# A minibinder against the strand and helix face of an alkaline shock protein

The surface this 66-residue minibinder covers is an exposed β-strand and a neighbouring helix of an alkaline shock protein from Heliobacteriaceae. The binder's first strand pairs with the target strand through backbone hydrogen bonds, while its side chains reach toward the helix.

Target sequence: MTVKNHSDMGSVSIADDVIANLAGQAAKECYGLVGMAPKHVFAGIGVNKRAEKAAQGIQVNAYGDHSVSLDLHVIMTYGVRIPEVARTVMERVKSAIEDQLGLSVREVNVHVHGLKIPD

Starting binder: SNSFVIRPKDGKLIIEDPDGNPAPRMVQKDEDGNPILVRVLKDGYLVIGPADSEEAKELIREFEAQ

A model of the two together, with the target as the first chain:
Amino acid sequence: MTVKNHSDMGSVSIADDVIANLAGQAAKECYGLVGMAPKHVFAGIGVNKRAEKAAQGIQVNAYGDHSVSLDLHVIMTYGVRIPEVARTVMERVKSAIEDQLGLSVREVNVHVHGLKIPD
Amino acid sequence: SNSFVIRPKDGKLIIEDPDGNPAPRMVQKDEDGNPILVRVLKDGYLVIGPADSEEAKELIREFEAQ
């Protein structure tokens, strides 16, 4: 997406980085997540920096109709009910983006890469 | 593969491994920190056994090979 420093608030020039940062903040507040998947989970095989350019573990797909889809890559807490945590994350991230940015969220996909005991 | 995706469809959750297979297997730890093998279902997880089974050893080796 092209990012321009304009005062036009009606355009679709919201940068993917802004969307990813907001989604990451919302996800990190959810009970049941240890955090976003670290880069070395993906980079240890052959560095793929493209998958990690946005906020840690978050990929944004923007569409031309003011809608987005997100792929979140997370580590969950040991012992949680994984689908319930995922639903909470999906709802929290969707609400944050729709309420604060005015975008429509088509879907939030949660990729679970591990389970961990929080410190 | 040692990851899986949870995505919404028609008001429900779809849970698949990267190849699109349902009920993916995952290594989790029990309360004592011992690895256990589970299948991830839309309503929770199913403990398949302790991580000393041949299935669990295979998954641990694949996870560690990353």

Every structure and every effect on binding described here is computed, not measured. Residues belong to the binder unless labelled as the target's, and each variant is built on, and compared with, the best design so far.

## P8E and P18E

Two prolines become glutamate. P8, in the first strand, rests against target E107, while loop residue P18 has no stable contact. In this model, the pair appears to leave the binder better at binding the target, and both substitutions are kept.

E8 only grazes target M90, and E18 has no stable partner. Elsewhere, Y45 gains contact with target V80, and Q28 loses its packing against target L115. Removing a proline may let the pairing strand adopt a more regular shape, though neither substitution is tested alone.

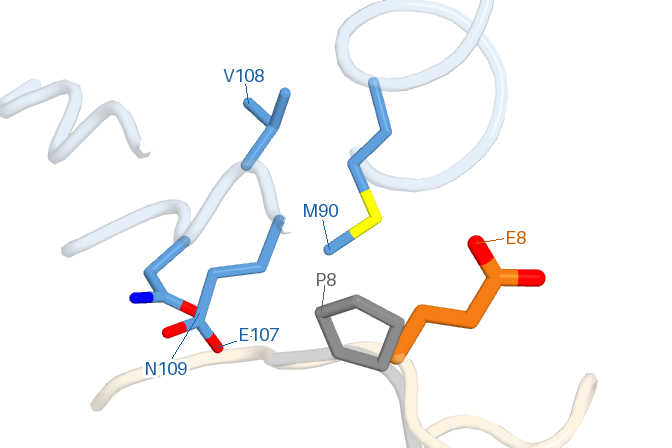
P8E near target M90 and E107, with the old side chain gray, the new one orange and target residues blue. Dashes in these pictures mark polar contacts in a single prediction; the text counts only contacts that most of the models share.

## Y45K and L46V

In the fifth strand, Y45 lies against target V80, R81 and I82 and hydrogen-bonds to the backbone there; L46 has no lasting contact. As far as binding the target goes, this pair is predicted to be beneficial, and it is carried forward.

K45 gives up the tyrosine's contacts, but V46 reaches target L115, I6 meets target V110, and M26 meets target G114. The binder may seat better overall. In this design E8 also forms a salt bridge with target R87, and E18 a hydrogen bond with target H111.

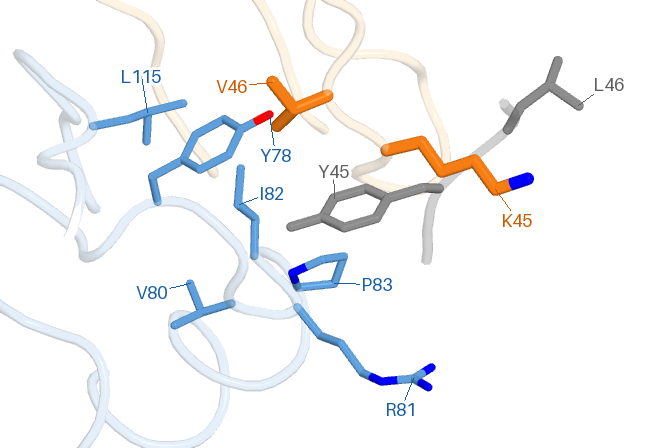
Y45K and L46V beside target V80, R81, I82 and L115.

## F4Y, M26W and Q28M

First-strand F4 sits against target I82 and V112. In the third strand, M26 touches target G114 and L115, and Q28 hydrogen-bonds to the latter's backbone. As a result of these substitutions, much predicted affinity toward the target is lost. No reliable bound arrangement emerges, possibly because the larger aromatic groups crowd the interface.

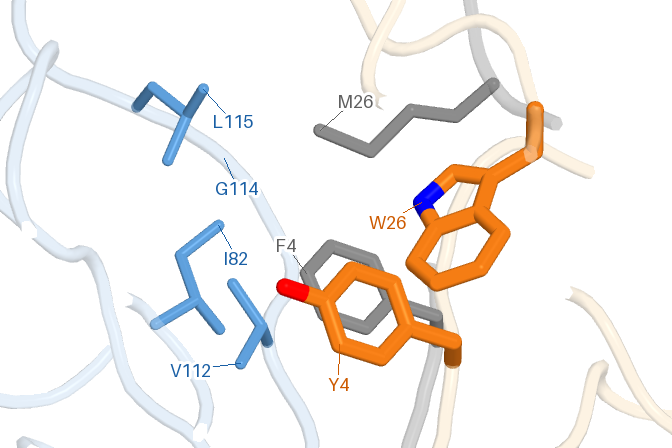
F4Y and M26W with target I82, V112, G114 and L115.

## F4M and I48M

Besides its side-chain packing, F4 pairs with the backbone of target V112. Fifth-strand I48 touches target Y78. In this model, the two methionines appear to leave the binder far worse at binding.

M4 retains the same partners and M48 adds target L115 and I117, but I6 loses target V110 and E18 its bond to target H111. Flexible methionine may fill these sites less firmly.

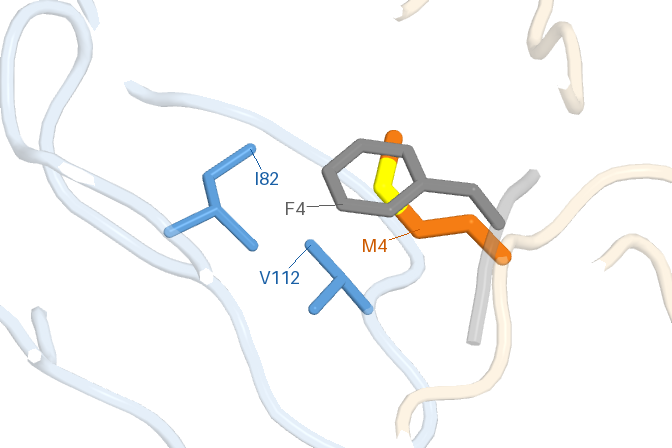
F4M beside target I82 and V112.

## K12E, L13Y and E18F

In the second strand, K12 has no stable contact, while L13 nestles against target P83, R87 and M90. E18 bonds to target H111. For predicted binding, the combination is highly detrimental. The binder cannot be placed with confidence. Tyrosine may be too large for the leucine's site, and phenylalanine cannot replace glutamate's hydrogen bond.

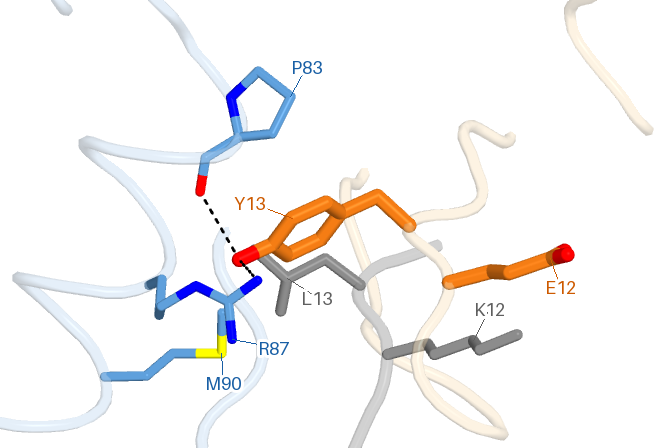
L13Y and K12E with target P83, R87 and M90.

## S3N and E8D

S3, just before the first strand, touches target H113, and E8 pairs with target R87. With these substitutions, a large amount of predicted affinity is lost, and the bound position becomes uncertain. Aspartate keeps the charge but may be too short for the salt bridge.

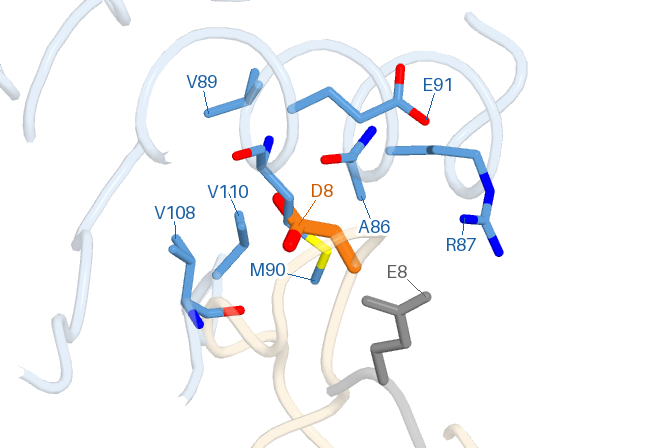
E8D, overlaid on the earlier design's pose, near target R87 and M90.

## F4L, R7E and M26V

F4 contacts target I82 and V112, R7 lies along target N109, and M26 meets target G114 and L115. In this model, the substitutions appear to make binding much worse. No dependable complex is found. The smaller hydrophobic groups could leave gaps, and E7 could be repelled by target E107.

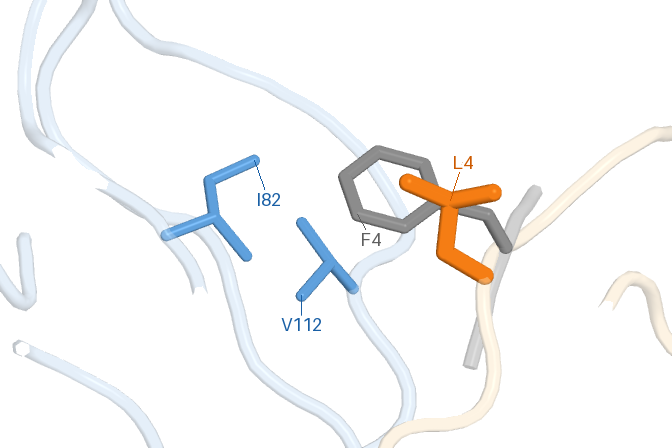
F4L next to target I82 and V112.

## S3N and I6F

S3 touches target H113. I6, midway along the first strand, fits among target I82, A86, M90 and V110. As far as binding goes, this pair is predicted to be strongly detrimental.

N3 keeps its contact. F6 preserves backbone pairing but exchanges packing against target M90 and V110 for target P83 and V112, while L13 loses target R87. The ring probably fits the isoleucine's space poorly.

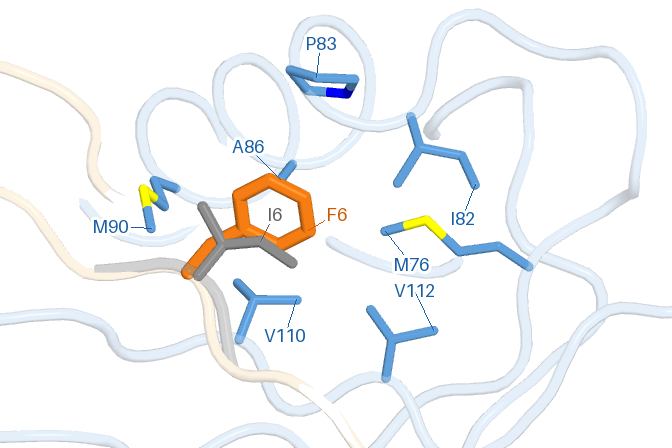
I6F among target I82, P83, A86, M90, V110 and V112.

## N2S, I6F and Q28I

Loop residue N2 brushes target H113, I6 fills the space between the target's helix and strand, and Q28 bonds to the backbone of target L115. As a result of the three substitutions, predicted affinity falls sharply. With no trustworthy placement, contacts cannot explain the loss, although F6 is again a suspect.

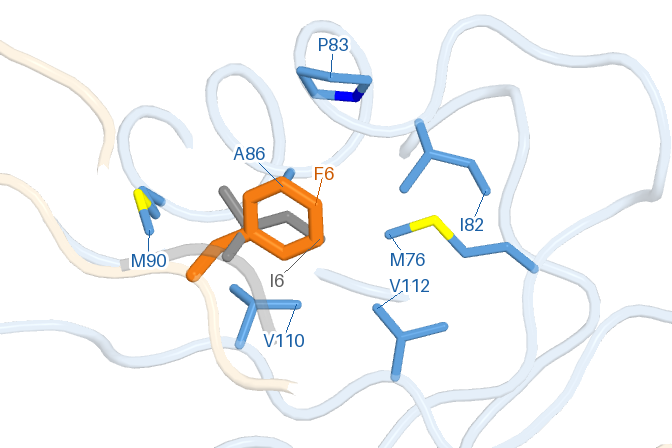
I6F with target I82, A86, M90 and V110.

## V5L and E8D

First-strand V5 leans on target H111, and E8 makes the salt bridge to target R87. In this model, the pair appears to leave the binder much poorer at binding. Its position on the target is unresolved, as in the other E8D variant, which suggests that side-chain reach matters without isolating it.

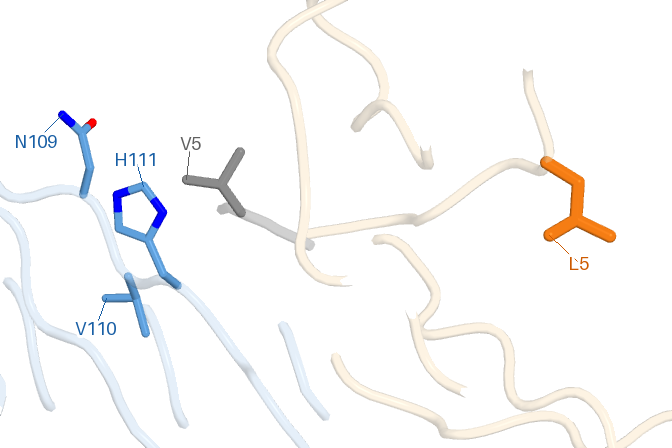
V5L, superimposed on the earlier design's pose, beside target N109, V110 and H111.

## V5L and K12M

V5 contacts target H111, whereas K12 has no regular partner. Where binding is concerned, these substitutions are computed to be very detrimental.

L5 touches both target N109 and H111, and M12 remains unengaged. However, I6 loses packing against target I82 and V110, and E18 loses its hydrogen bond. Valine favors β-strands, and the longer leucine may nudge this one out of position.

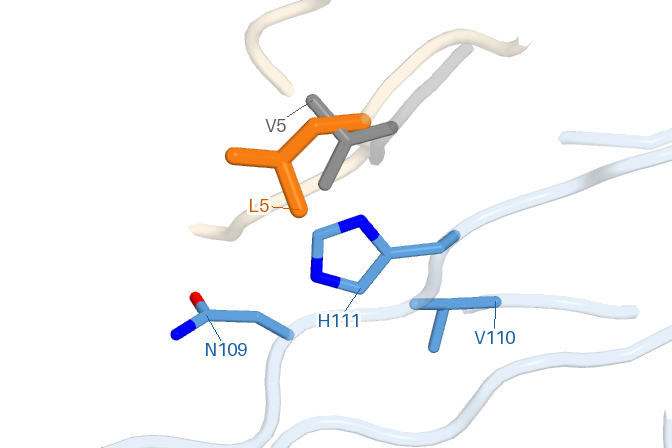
V5L alongside target N109, V110 and H111.

## F4I and E8F

F4 covers target I82 and V112, and E8 offsets the charge of target R87. Following these substitutions, much of the modelled affinity is lost.

I4 keeps the backbone bond to target V112 but no longer packs against it, and F8 merely skims target M90. I15 and V46 gain contacts, while I6 loses one. Losing the ring at position 4, the salt bridge, or both is the likely cost.

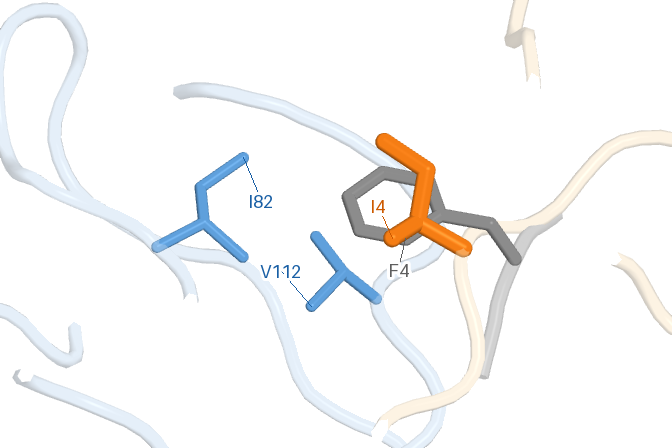
F4I with target I82 and V112.

## V5Q, I6Q and R7Y

V5 touches target H111, I6 the hydrophobic patch around target A86, and R7 target N109. In this model, replacing all three appears to weaken binding greatly. No convincing bound structure results. Burying polar glutamine at position 6 is a plausible cause.

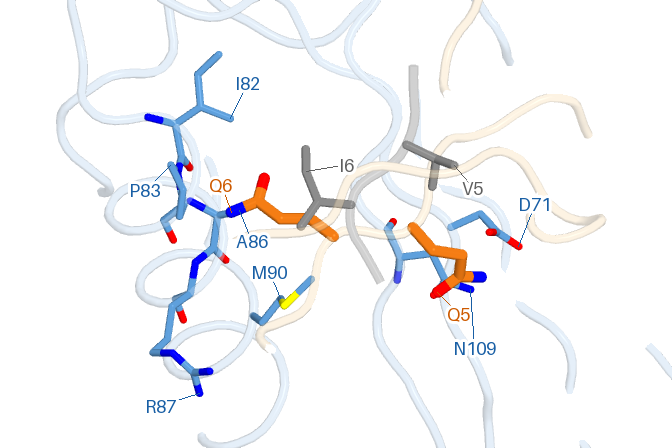
I6Q and V5Q, laid over the earlier design's pose, near target I82, A86, M90 and N109.

## F4W and R7Q

F4 rests on target I82 and V112, and R7 on target N109. As far as predicted binding goes, the pair is severely detrimental.

W4 adds target L115, Q7 hydrogen-bonds to target N109, I15 reaches target P83, and D43 forms a salt bridge with target R81. Only E18's bond to target H111 disappears, so the contacts do not readily explain the result.

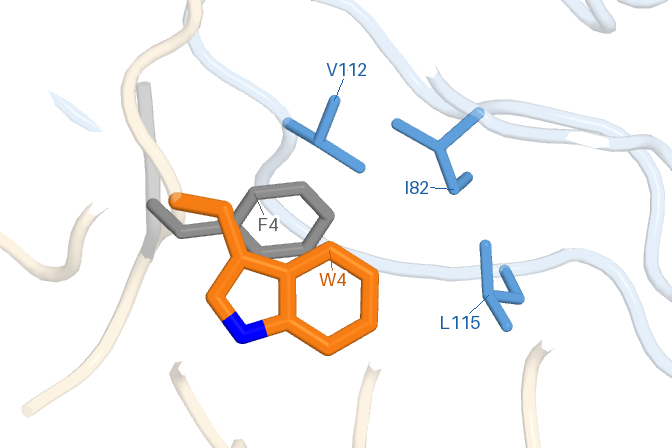
F4W near target I82, V112 and L115.

## E18S and M26A

E18 hydrogen-bonds to target H111, and M26 lies over target G114 and L115. As a result of shortening both, a great deal of predicted affinity is lost. The binder has no well-defined placement, perhaps because these side chains steady it beside the paired strands.

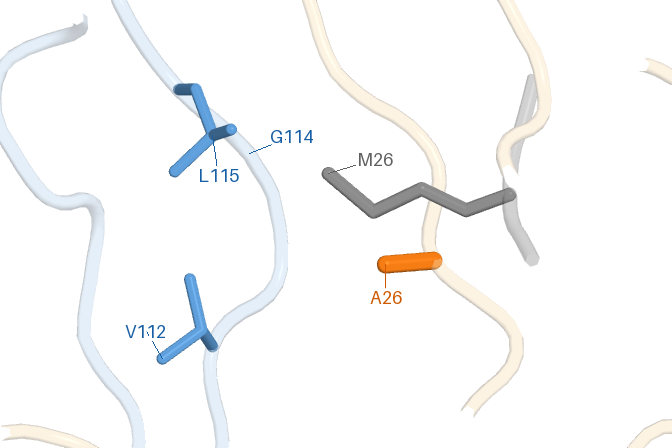
M26A, placed on the earlier design's pose, with target V112, G114 and L115.

## I6F and I48V

I6 contacts target I82, A86, M90 and V110, and I48 contacts target Y78. In this model, the pair appears to leave the binder far less able to bind.

F6 again shifts toward target P83 and V112. V48 keeps its partner, and Q28 replaces V46 in packing against target L115. Every I6F variant fares badly, which implicates the ring, although it never appears alone.

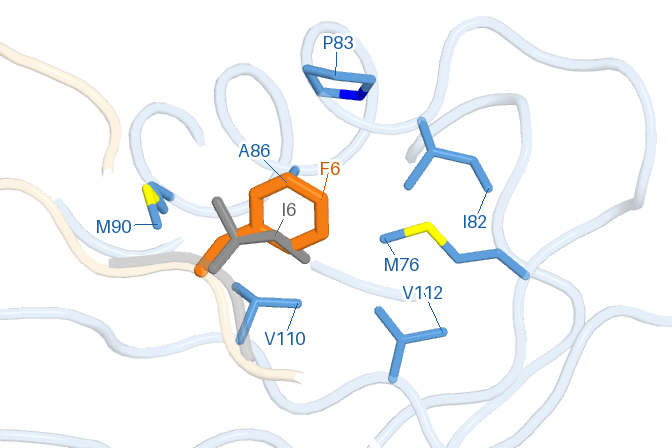
I6F surrounded by target I82, P83, A86, M90 and V112.

## R25L, R39V and V47P

These positions lie in the third, fourth and fifth strands, and none has a stable target contact. As far as binding the target goes, the combination is predicted to be beneficial, and all three substitutions are kept.

L25 and V39 stay out of the interface, and P47 only brushes target I82 and L115, but the binder shifts. I48 now packs against target I82 and pairs with its backbone, and R7 forms a salt bridge with target E107. I6, M26 and Q28 each lose a contact. The benefit seems indirect, perhaps through reshaping of the fifth strand, and cannot be assigned to one substitution.

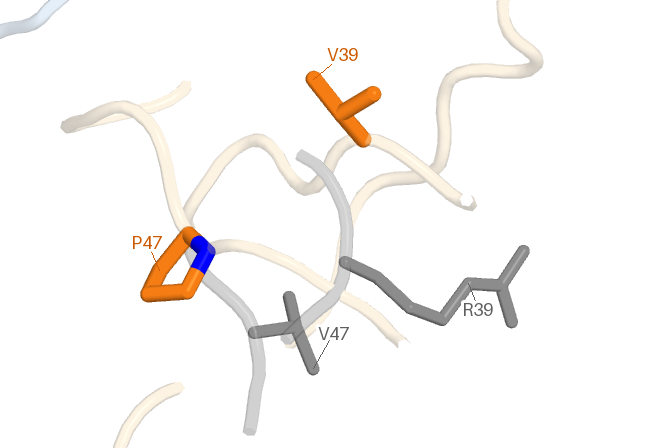
V47P and R39V, with no target residue close enough to be drawn.

## The design with P8E, P18E, R25L, R39V, Y45K, L46V and V47P

This last variant is the best overall. It is predicted to bind far better than the starting design, and its interface is modelled with confidence.

Final binder: SNSFVIREKDGKLIIEDEDGNPAPLMVQKDEDGNPILVVVLKDGKVPIGPADSEEAKELIREFEAQ

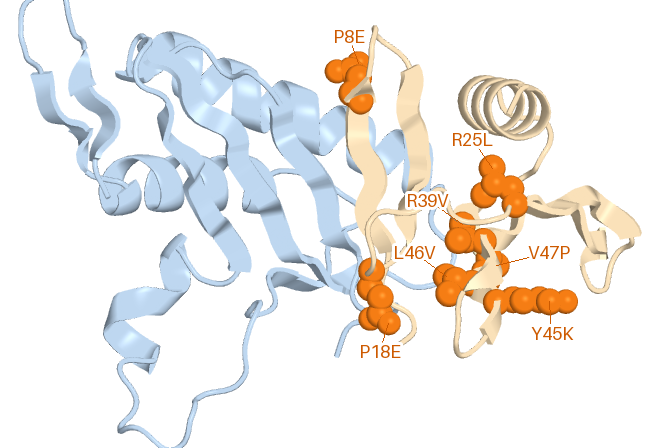
The final complex, with the target pale blue, the binder pale orange and side chains that differ from the start as orange spheres.

## What this target wants from a binder

The predictions favor a strand that pairs with target V110 and V112, carrying phenylalanine at position 4, valine at 5 and isoleucine at 6. F4, I6 and L13 together cover the hydrophobic surface of target I82, P83, A86, M90 and V112. Long charged side chains suit its rim, with R7 facing target E107, and E8 and helix residue E55 facing target R87. The fifth strand supplies further hydrophobic packing, V46 on target L115 and I48 on target I82, plus another backbone pairing.

The predictions disfavor variants that resize the central hydrophobic residues, make position 6 polar, shorten E8 or remove its charge, or trim E18 and M26 together. Because substitutions always come in groups, these preferences are inferences. Extra contacts alone do not ensure better predicted binding: the favored variants leave positions 3 to 7 and 13 intact and adjust the structure around them.